# Designing a minibinder for SH3 domain-binding glutamic acid-rich-like protein

The target is SH3 domain-binding glutamic acid-rich-like protein, a small vertebrate protein with a thioredoxin-like fold.

Target sequence: MVIKVFVATSSGSTAIKKKQQEVVGFLEANKIDFQQMDIAGDEDNRKWMRENVPGEKKPQNGIPLPPQIFNEERYCGDFESFFSAKEENIIYSFLGLAPPPGTKACYHGSS

The starting minibinder, 71 residues long: GPPPAVEYFNIDGKRYKVESYAALLFVLEENGIKIKELYDLIKKGIKEKDEKEKEKILKEAFKVFKEYLNQ

Co-folded model of the target and the binder:
Amino acid sequence: MVIKVFVATSSGSTAIKKKQQEVVGFLEANKIDFQQMDIAGDEDNRKWMRENVPGEKKPQNGIPLPPQIFNEERYCGDFESFFSAKEENIIYSFLGLAPPPGTKACYHGSS
Amino acid sequence: GPPPAVEYFNIDGKRYKVESYAALLFVLEENGIKIKELYDLIKKGIKEKDEKEKEKILKEAFKVFKEYLNQ
């Protein structure tokens, strides 16, 4: 299973760069294997992302914003979904990955 | 501090928020807009290594596109 993070590595926008770095930095800090998929310099990645992000996650004008996170071809979410998963301590479930060794399936006791 | 590189474009009744080279390319491709000067700026900005210069080039691309749309 390969986590793919679609990013604009040549963005020029501080707002997008910060969101992308928060995702990438988290994955690196937790030693989660992933690939960065550049959408600025790679038209095929840009087309693929536009075609595979769910319609409800696209702005009204049809432009999906990076970062966008996939597990292979399965959509995990955008930055807001990622942030919520971190807050709820369900990041491995969000990514479709097995939890780290020693982690209980239900830390809170109810989910 | 200096404002971030964000711009809004209105094209055929649709309003686009553009804050990156990728977003700008999406807008151009969706609307079939082919402006050599603009694509040359985008290519230059994507290749630029210096973050401040990269942002400056994006703002220049916004200017070129605004001028095109206001004609």

The site on the target includes a serine-rich loop (Ser10 to Ser13) and the helix that follows it, with Ile16 and Lys17. It extends past Ile39 and Ala40 to a helix bearing Glu43, Arg46, Met49 and Arg50, and to a loop containing Asn61, Ile63 and Leu65.

However plausible they look, the structures and binding effects described here are computed predictions, not measurements. Each trial is compared with the parent sequence, meaning the best design so far. At first this is the starting design, which has no reliably predicted position on the target.

## Trial 1: L25Y

L25Y, in the binder's first helix, ranks lower than the parent sequence and is dropped. The swap replaces an aliphatic side chain with a larger aromatic one carrying a hydroxyl. Neither design docks convincingly, so no contact explains the difference.

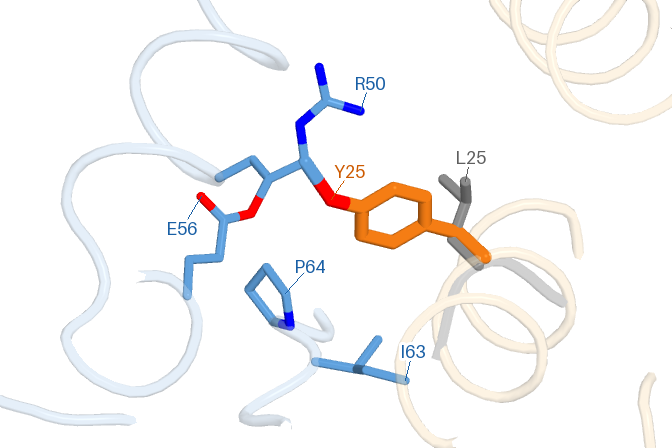
L25Y near target Arg50, Glu56, Ile63 and Pro64, with the old binder laid onto the new pose, the old side chain gray, the new one orange and target residues blue. Each close-up shows one of several predicted models, with close polar atoms joined by dashes; some don't hold up in repeat predictions, and the text doesn't count them.

## Trial 2: E29D

Computed binding goes down with E29D, also in the first helix. Aspartate keeps the negative charge but holds it one methylene closer to the backbone. Reach may matter, though both placements are too uncertain to tell. The binder keeps Glu29.

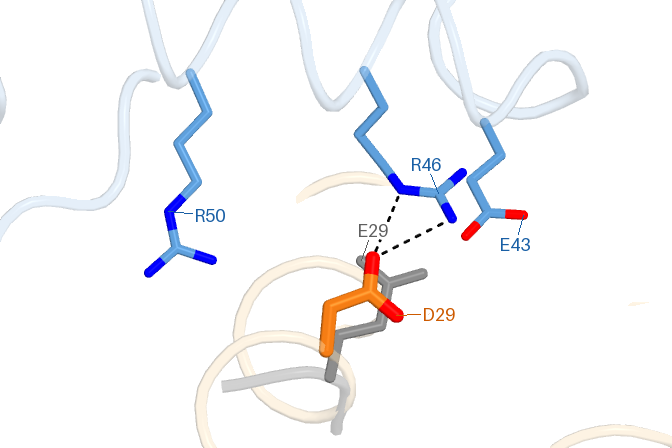
E29D beside target Glu43, Arg46 and Arg50.

## Trial 3: E29W and E51A

Together, E29W and E51A underperform in silico and are discarded. They remove negative charge from the binder's first and third helices, substituting a bulky indole and a methyl group. The binding mode remains unresolved, and the loss cannot be assigned to either swap.

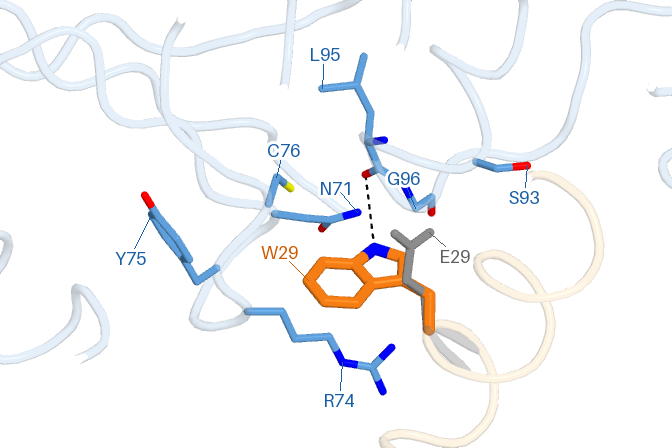
E29W near target Asn71, Arg74, Tyr75 and Cys76, with the old binder laid onto the new pose.

## Trial 4: A23S and F26V

A23S with F26V leaves the ranking about level, so the parent sequence stays. The binder's first helix gains a hydroxyl and trades an aromatic ring for a short, branched side chain. The design still finds no dependable place on the target.

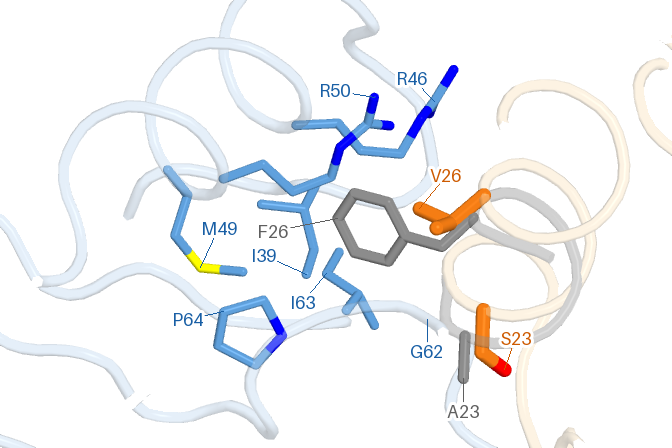
F26V and A23S with target Ile39, Arg46, Met49, Arg50 and Ile63.

## Trial 5: E19K and E51Q

The pair E19K and E51Q gives a predicted loss, and neither is kept. One swap reverses a charge on the binder's second strand, and the other neutralizes a charge on its third helix. Without a trustworthy complex, the cause remains open.

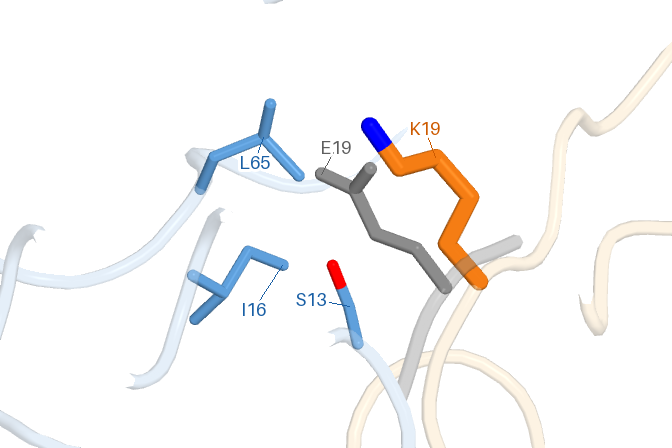
E19K near target Ser13, Ile16 and Leu65.

## Trial 6: A5M

With A5M, computed binding is essentially unchanged. A longer hydrophobic side chain in this loop near the binder's N-terminus does not settle the docking, and the alanine stays.

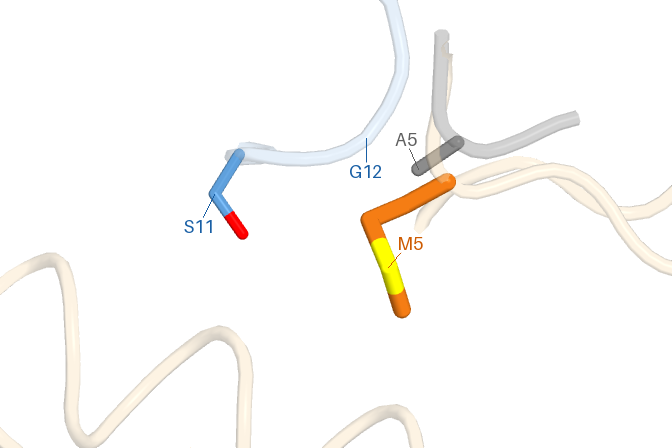
A5M with target Ser11 and Gly12.

## Trial 7: F26M

F26M, in the first helix, produces a large predicted gain and joins the parent sequence. Where the Phe26 design has no clear placement, the binder now docks with Met26 nestled against target Arg46, Met49, Arg50 and Ile63.

Methionine is hydrophobic, unbranched and flexible, which suits a surface formed by nonpolar residues and the aliphatic stems of arginines. It plausibly fits where a rigid phenyl ring cannot. Valine, tried alongside A23S, may be too short to do the same.

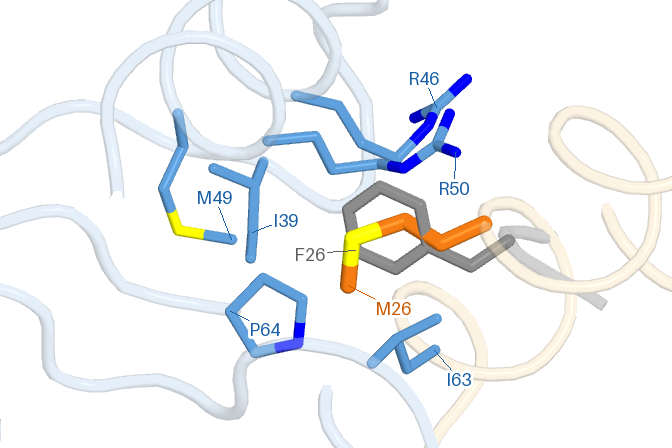
F26M among target Ile39, Arg46, Met49, Arg50, Ile63 and Pro64.

## Trial 8: E29Y

E29Y ranks far lower and is rejected. In the parent sequence, binder Glu29 forms a salt bridge with target Arg46, despite lying near the similarly charged target Glu43. With tyrosine, the complex is no longer reliably predicted.

The bridge appears to be worth more than relief from that repulsion. A need for both charge and reach would also fit the earlier aspartate and tryptophan results, although those designs lack a defined interface.

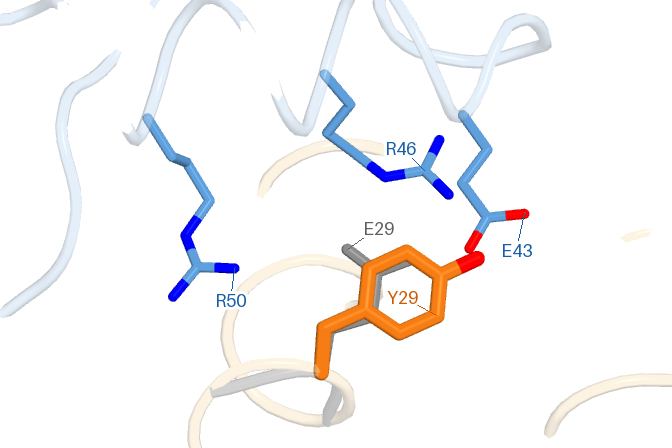
E29Y beside target Glu43, Arg46 and Arg50, with the variant laid onto the earlier design's pose.

## Trial 9: E29Q and I46V

Computed binding goes down sharply with E29Q and I46V, so both are dropped. Beforehand, binder Glu29 pairs with target Arg46, while Ile46 on the binder's second helix grazes target Ser10 and Ala40. Afterwards, the placement is uncertain.

Glutamine has nearly the shape of glutamate without its charge, which again suggests that the salt bridge matters. Shortening binder Ile46 may also contribute.

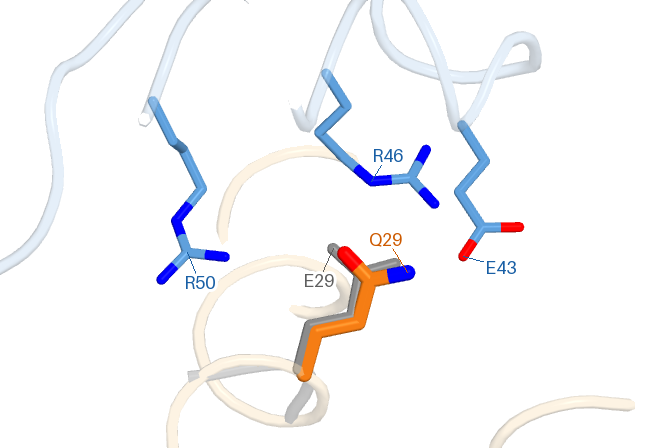
E29Q superimposed on the earlier design's pose, near target Glu43, Arg46 and Arg50.

## Trial 10: K17R

K17R makes no appreciable difference in silico and is not adopted. Neither lysine nor arginine holds a consistent target contact from this position on the binder's second strand, so exchanging one positive side chain for another probably leaves the interface alone.

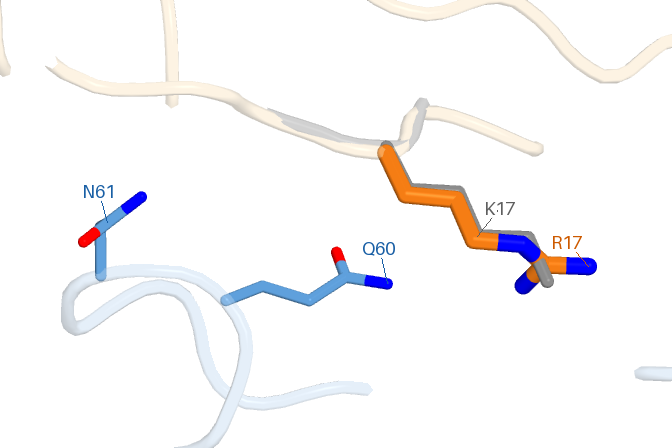
K17R with target Gln60 and Asn61.

## Trial 11: K17Y and K54Q

The design with K17Y and K54Q outperforms the parent sequence in silico and replaces it. Binder Tyr17 rests against target Leu65, giving a previously unengaged position a hydrophobic partner. On the binder's third helix, Lys54 lies against target Ser10, whereas Gln54 meets target Gly12.

Elsewhere, binder Tyr21 gains a backbone-to-backbone hydrogen bond with target Ser11 and a contact with target Gly12, while binder Glu19 loses touch with target Ser13. Better seating against the serine-rich loop may explain the gain, but neither swap can be credited alone.

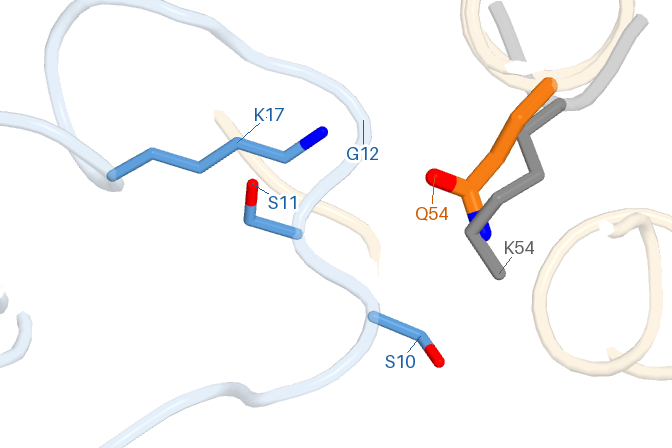
K54Q next to target Ser10, Ser11, Gly12 and Lys17.

## Trial 12: Y16T and E19M

Y16T and E19M, both on the second strand, bring a large predicted loss and are discarded. Binder Tyr16 leans on target Asn61 and Ile63, which the smaller threonine only brushes. Binder Met19 contacts target Ile16 and Leu65, just as the glutamate does.

A new salt bridge between binder Glu30 and target Arg50 does not rescue the design. Lost aromatic packing is a plausible cause, though removing the carboxylate at binder position 19 could matter too.

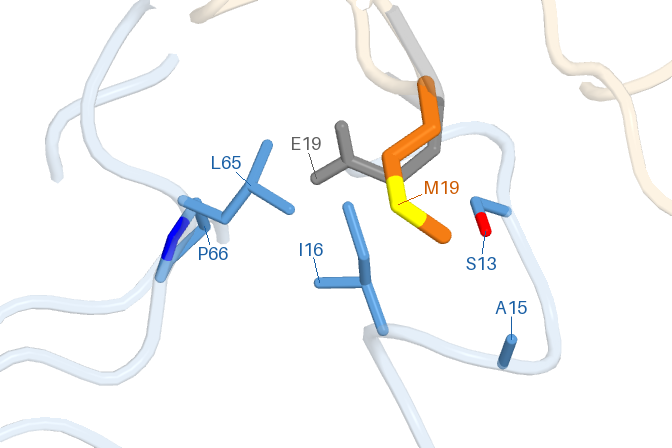
E19M with target Ser13, Ala15, Ile16, Leu65 and Pro66.

## Trial 13: S20G

S20G ranks far higher and is carried forward. In the loop between the binder's second strand and first helix, Ser20 sits against target Ser11, while Gly20 only skims target Ser11 and Ile16. Neighbouring binder Glu19 now contacts target Ser13 and hydrogen-bonds to it, although binder Tyr16 gives up its contact with target Asn61.

Glycine takes up little room and permits backbone angles that other residues disfavor. Either property could let the loop settle so that its neighbours meet the target more effectively.

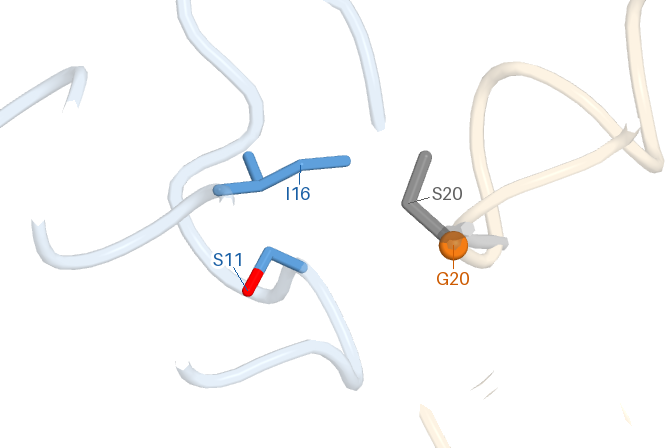
S20G near target Ser11 and Ile16.

## Trial 14: E19L

On its own, E19L underperforms in silico, and the glutamate stays. Binder Leu19 preserves contact with target Ser13 and Ile16 and adds target Leu65, but the hydrogen bond to Ser13 disappears. Extra hydrophobic contact seems not to repay the loss of a well-placed polar interaction.

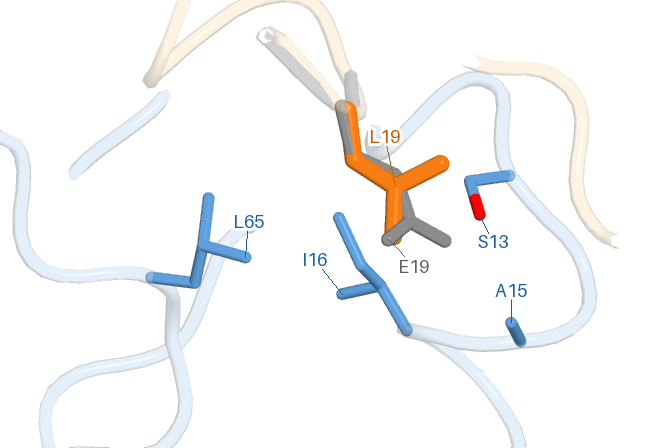
E19L beside target Ser13, Ala15, Ile16 and Leu65.

## Trial 15: E19L and A22L

Combining E19L with A22L sends computed binding steeply down, and the pair is rejected. In the parent sequence, binder Glu19 hydrogen-bonds to target Ser13, and Ala22 on the binder's first helix fits against target Ile39. The variant has no dependable docked position.

Since E19L alone costs less and still docks, A22L appears to add the further damage. Leucine is probably too bulky for the space that the alanine methyl occupies.

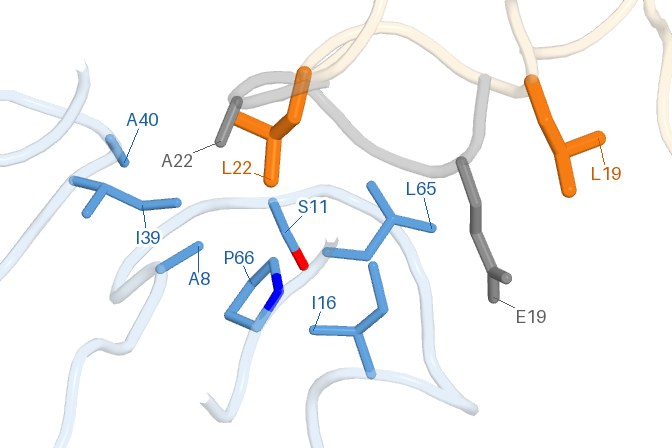
A22L and E19L among target Ala8, Ser11, Ile16, Ile39, Ala40 and Leu65.

## Trial 16: Y16A and E19R

Y16A plus E19R ranks far lower, leaving the parent sequence in place. Cutting binder Tyr16 back to alanine removes its packing with target Ile63 and leaves a faint contact with target Asn61. Binder Arg19 lies along target Ser13, Ile16 and Leu65 but lacks the glutamate's hydrogen bond to Ser13.

As in trial 12, the ring and the carboxylate disappear together. Both may contribute, and their shares cannot be separated.

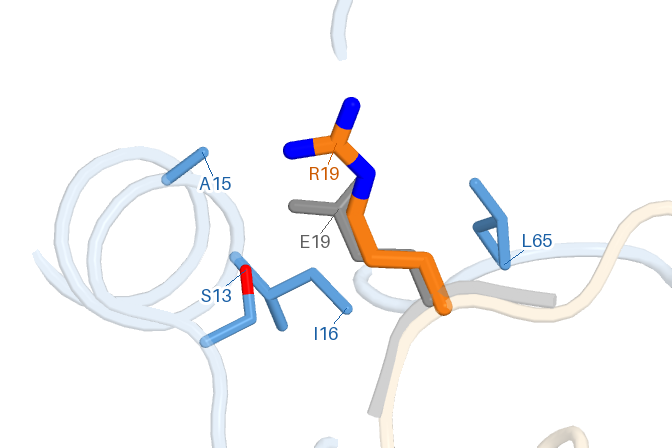
E19R with target Ser13, Ala15, Ile16 and Leu65.

## Trial 17: Y17E and E51D

Computed binding holds roughly steady with Y17E and E51D, and neither is retained. Binder Tyr17 contacts target Asn61 and Leu65, whereas Glu17 scarcely reaches Asn61. Binder Asp51 keeps the salt bridge that Glu51 makes with target Lys17, but loses the accompanying packing.

Meanwhile, binder Lys14 meets target Asn61, binder Glu19 meets target Leu65, and a hydrogen bond involving backbone links binder Met26 to target Arg50. These additions may offset the losses, and the tyrosine appears replaceable in this setting.

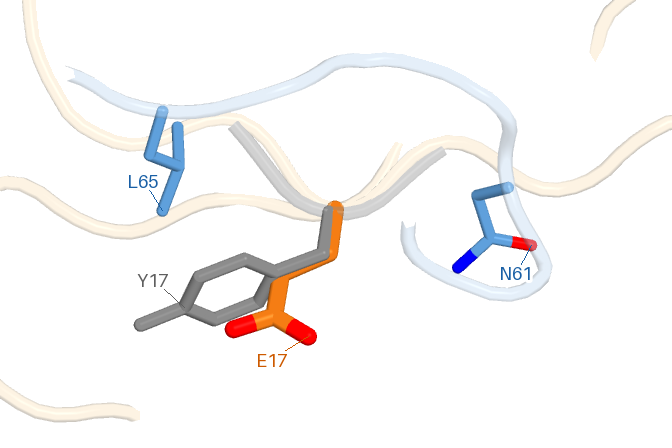
Y17E near target Asn61 and Leu65.

## Trial 18: G20D

G20D causes a large predicted loss, so the glycine stays. Gly20 lightly touches target Ser11 and Ile16, and the binder's new aspartate extends such glancing contacts to target Ala8, Gly12, Ser13 and Pro66. The hydrogen bonds from binder Glu19 to target Ser13 and from binder Tyr21 to target Ser11 vanish, as does the contact between binder Tyr17 and target Leu65.

A new backbone hydrogen bond between binder Arg15 and target Asn61 does not compensate. With glycine ranking above both serine and aspartate, a side chain here probably interferes with close seating of the loop.

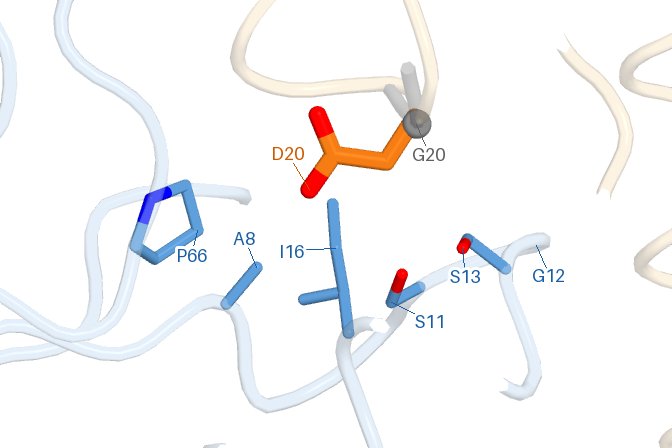
G20D among target Ala8, Ser11, Gly12, Ser13, Ile16 and Pro66.

## The resulting design: K17Y, S20G, F26M and K54Q

The best design overall comes from trial 13. It ranks far higher than the start and has a confidently predicted interface.

Final sequence: GPPPAVEYFNIDGKRYYVEGYAALLMVLEENGIKIKELYDLIKKGIKEKDEKEQEKILKEAFKVFKEYLNQ

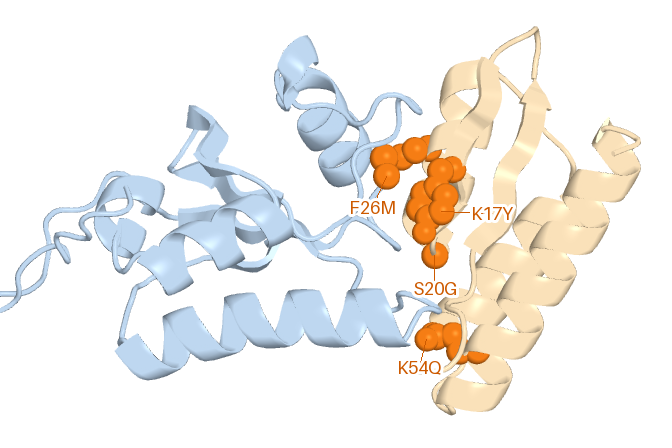
The whole final complex, with the target pale blue, the binder pale orange and the side chains that differ from the start as orange spheres.

## What this target wants from a binder

Along the binder's first helix, the predictions favor a flexible hydrophobic methionine at position 26, against target Arg46, Met49, Arg50 and Ile63, and a glutamate at position 29 to pair with target Arg46. They also favor a small residue at position 22, facing target Ile39. Binder Leu25 and Val27 extend this surface toward target Arg46 and Ile63, respectively.

At the target's serine-rich loop, the favored arrangement has glycine at binder position 20, between the hydrogen bonds from Glu19 to target Ser13 and from the Tyr21 backbone to target Ser11. Binder Ile46, Gln54 and Leu58 also contact this loop in the model, with Ile46 forming a backbone hydrogen bond to target Ser10.

The evidence elsewhere rests mainly on paired swaps. It supports keeping the ring of binder Tyr16 against target Ile63, while binder position 17 looks tolerant and either acidic residue at binder position 51 can pair with target Lys17.

On the binder, the predictions argue against neutralizing or shortening Glu29, replacing Glu19 with a hydrophobic or positive residue, and adding bulk at positions 20, 22 or, less certainly, 25. They favor a close fit that preserves the polar interactions over a larger side chain that simply touches more of the target.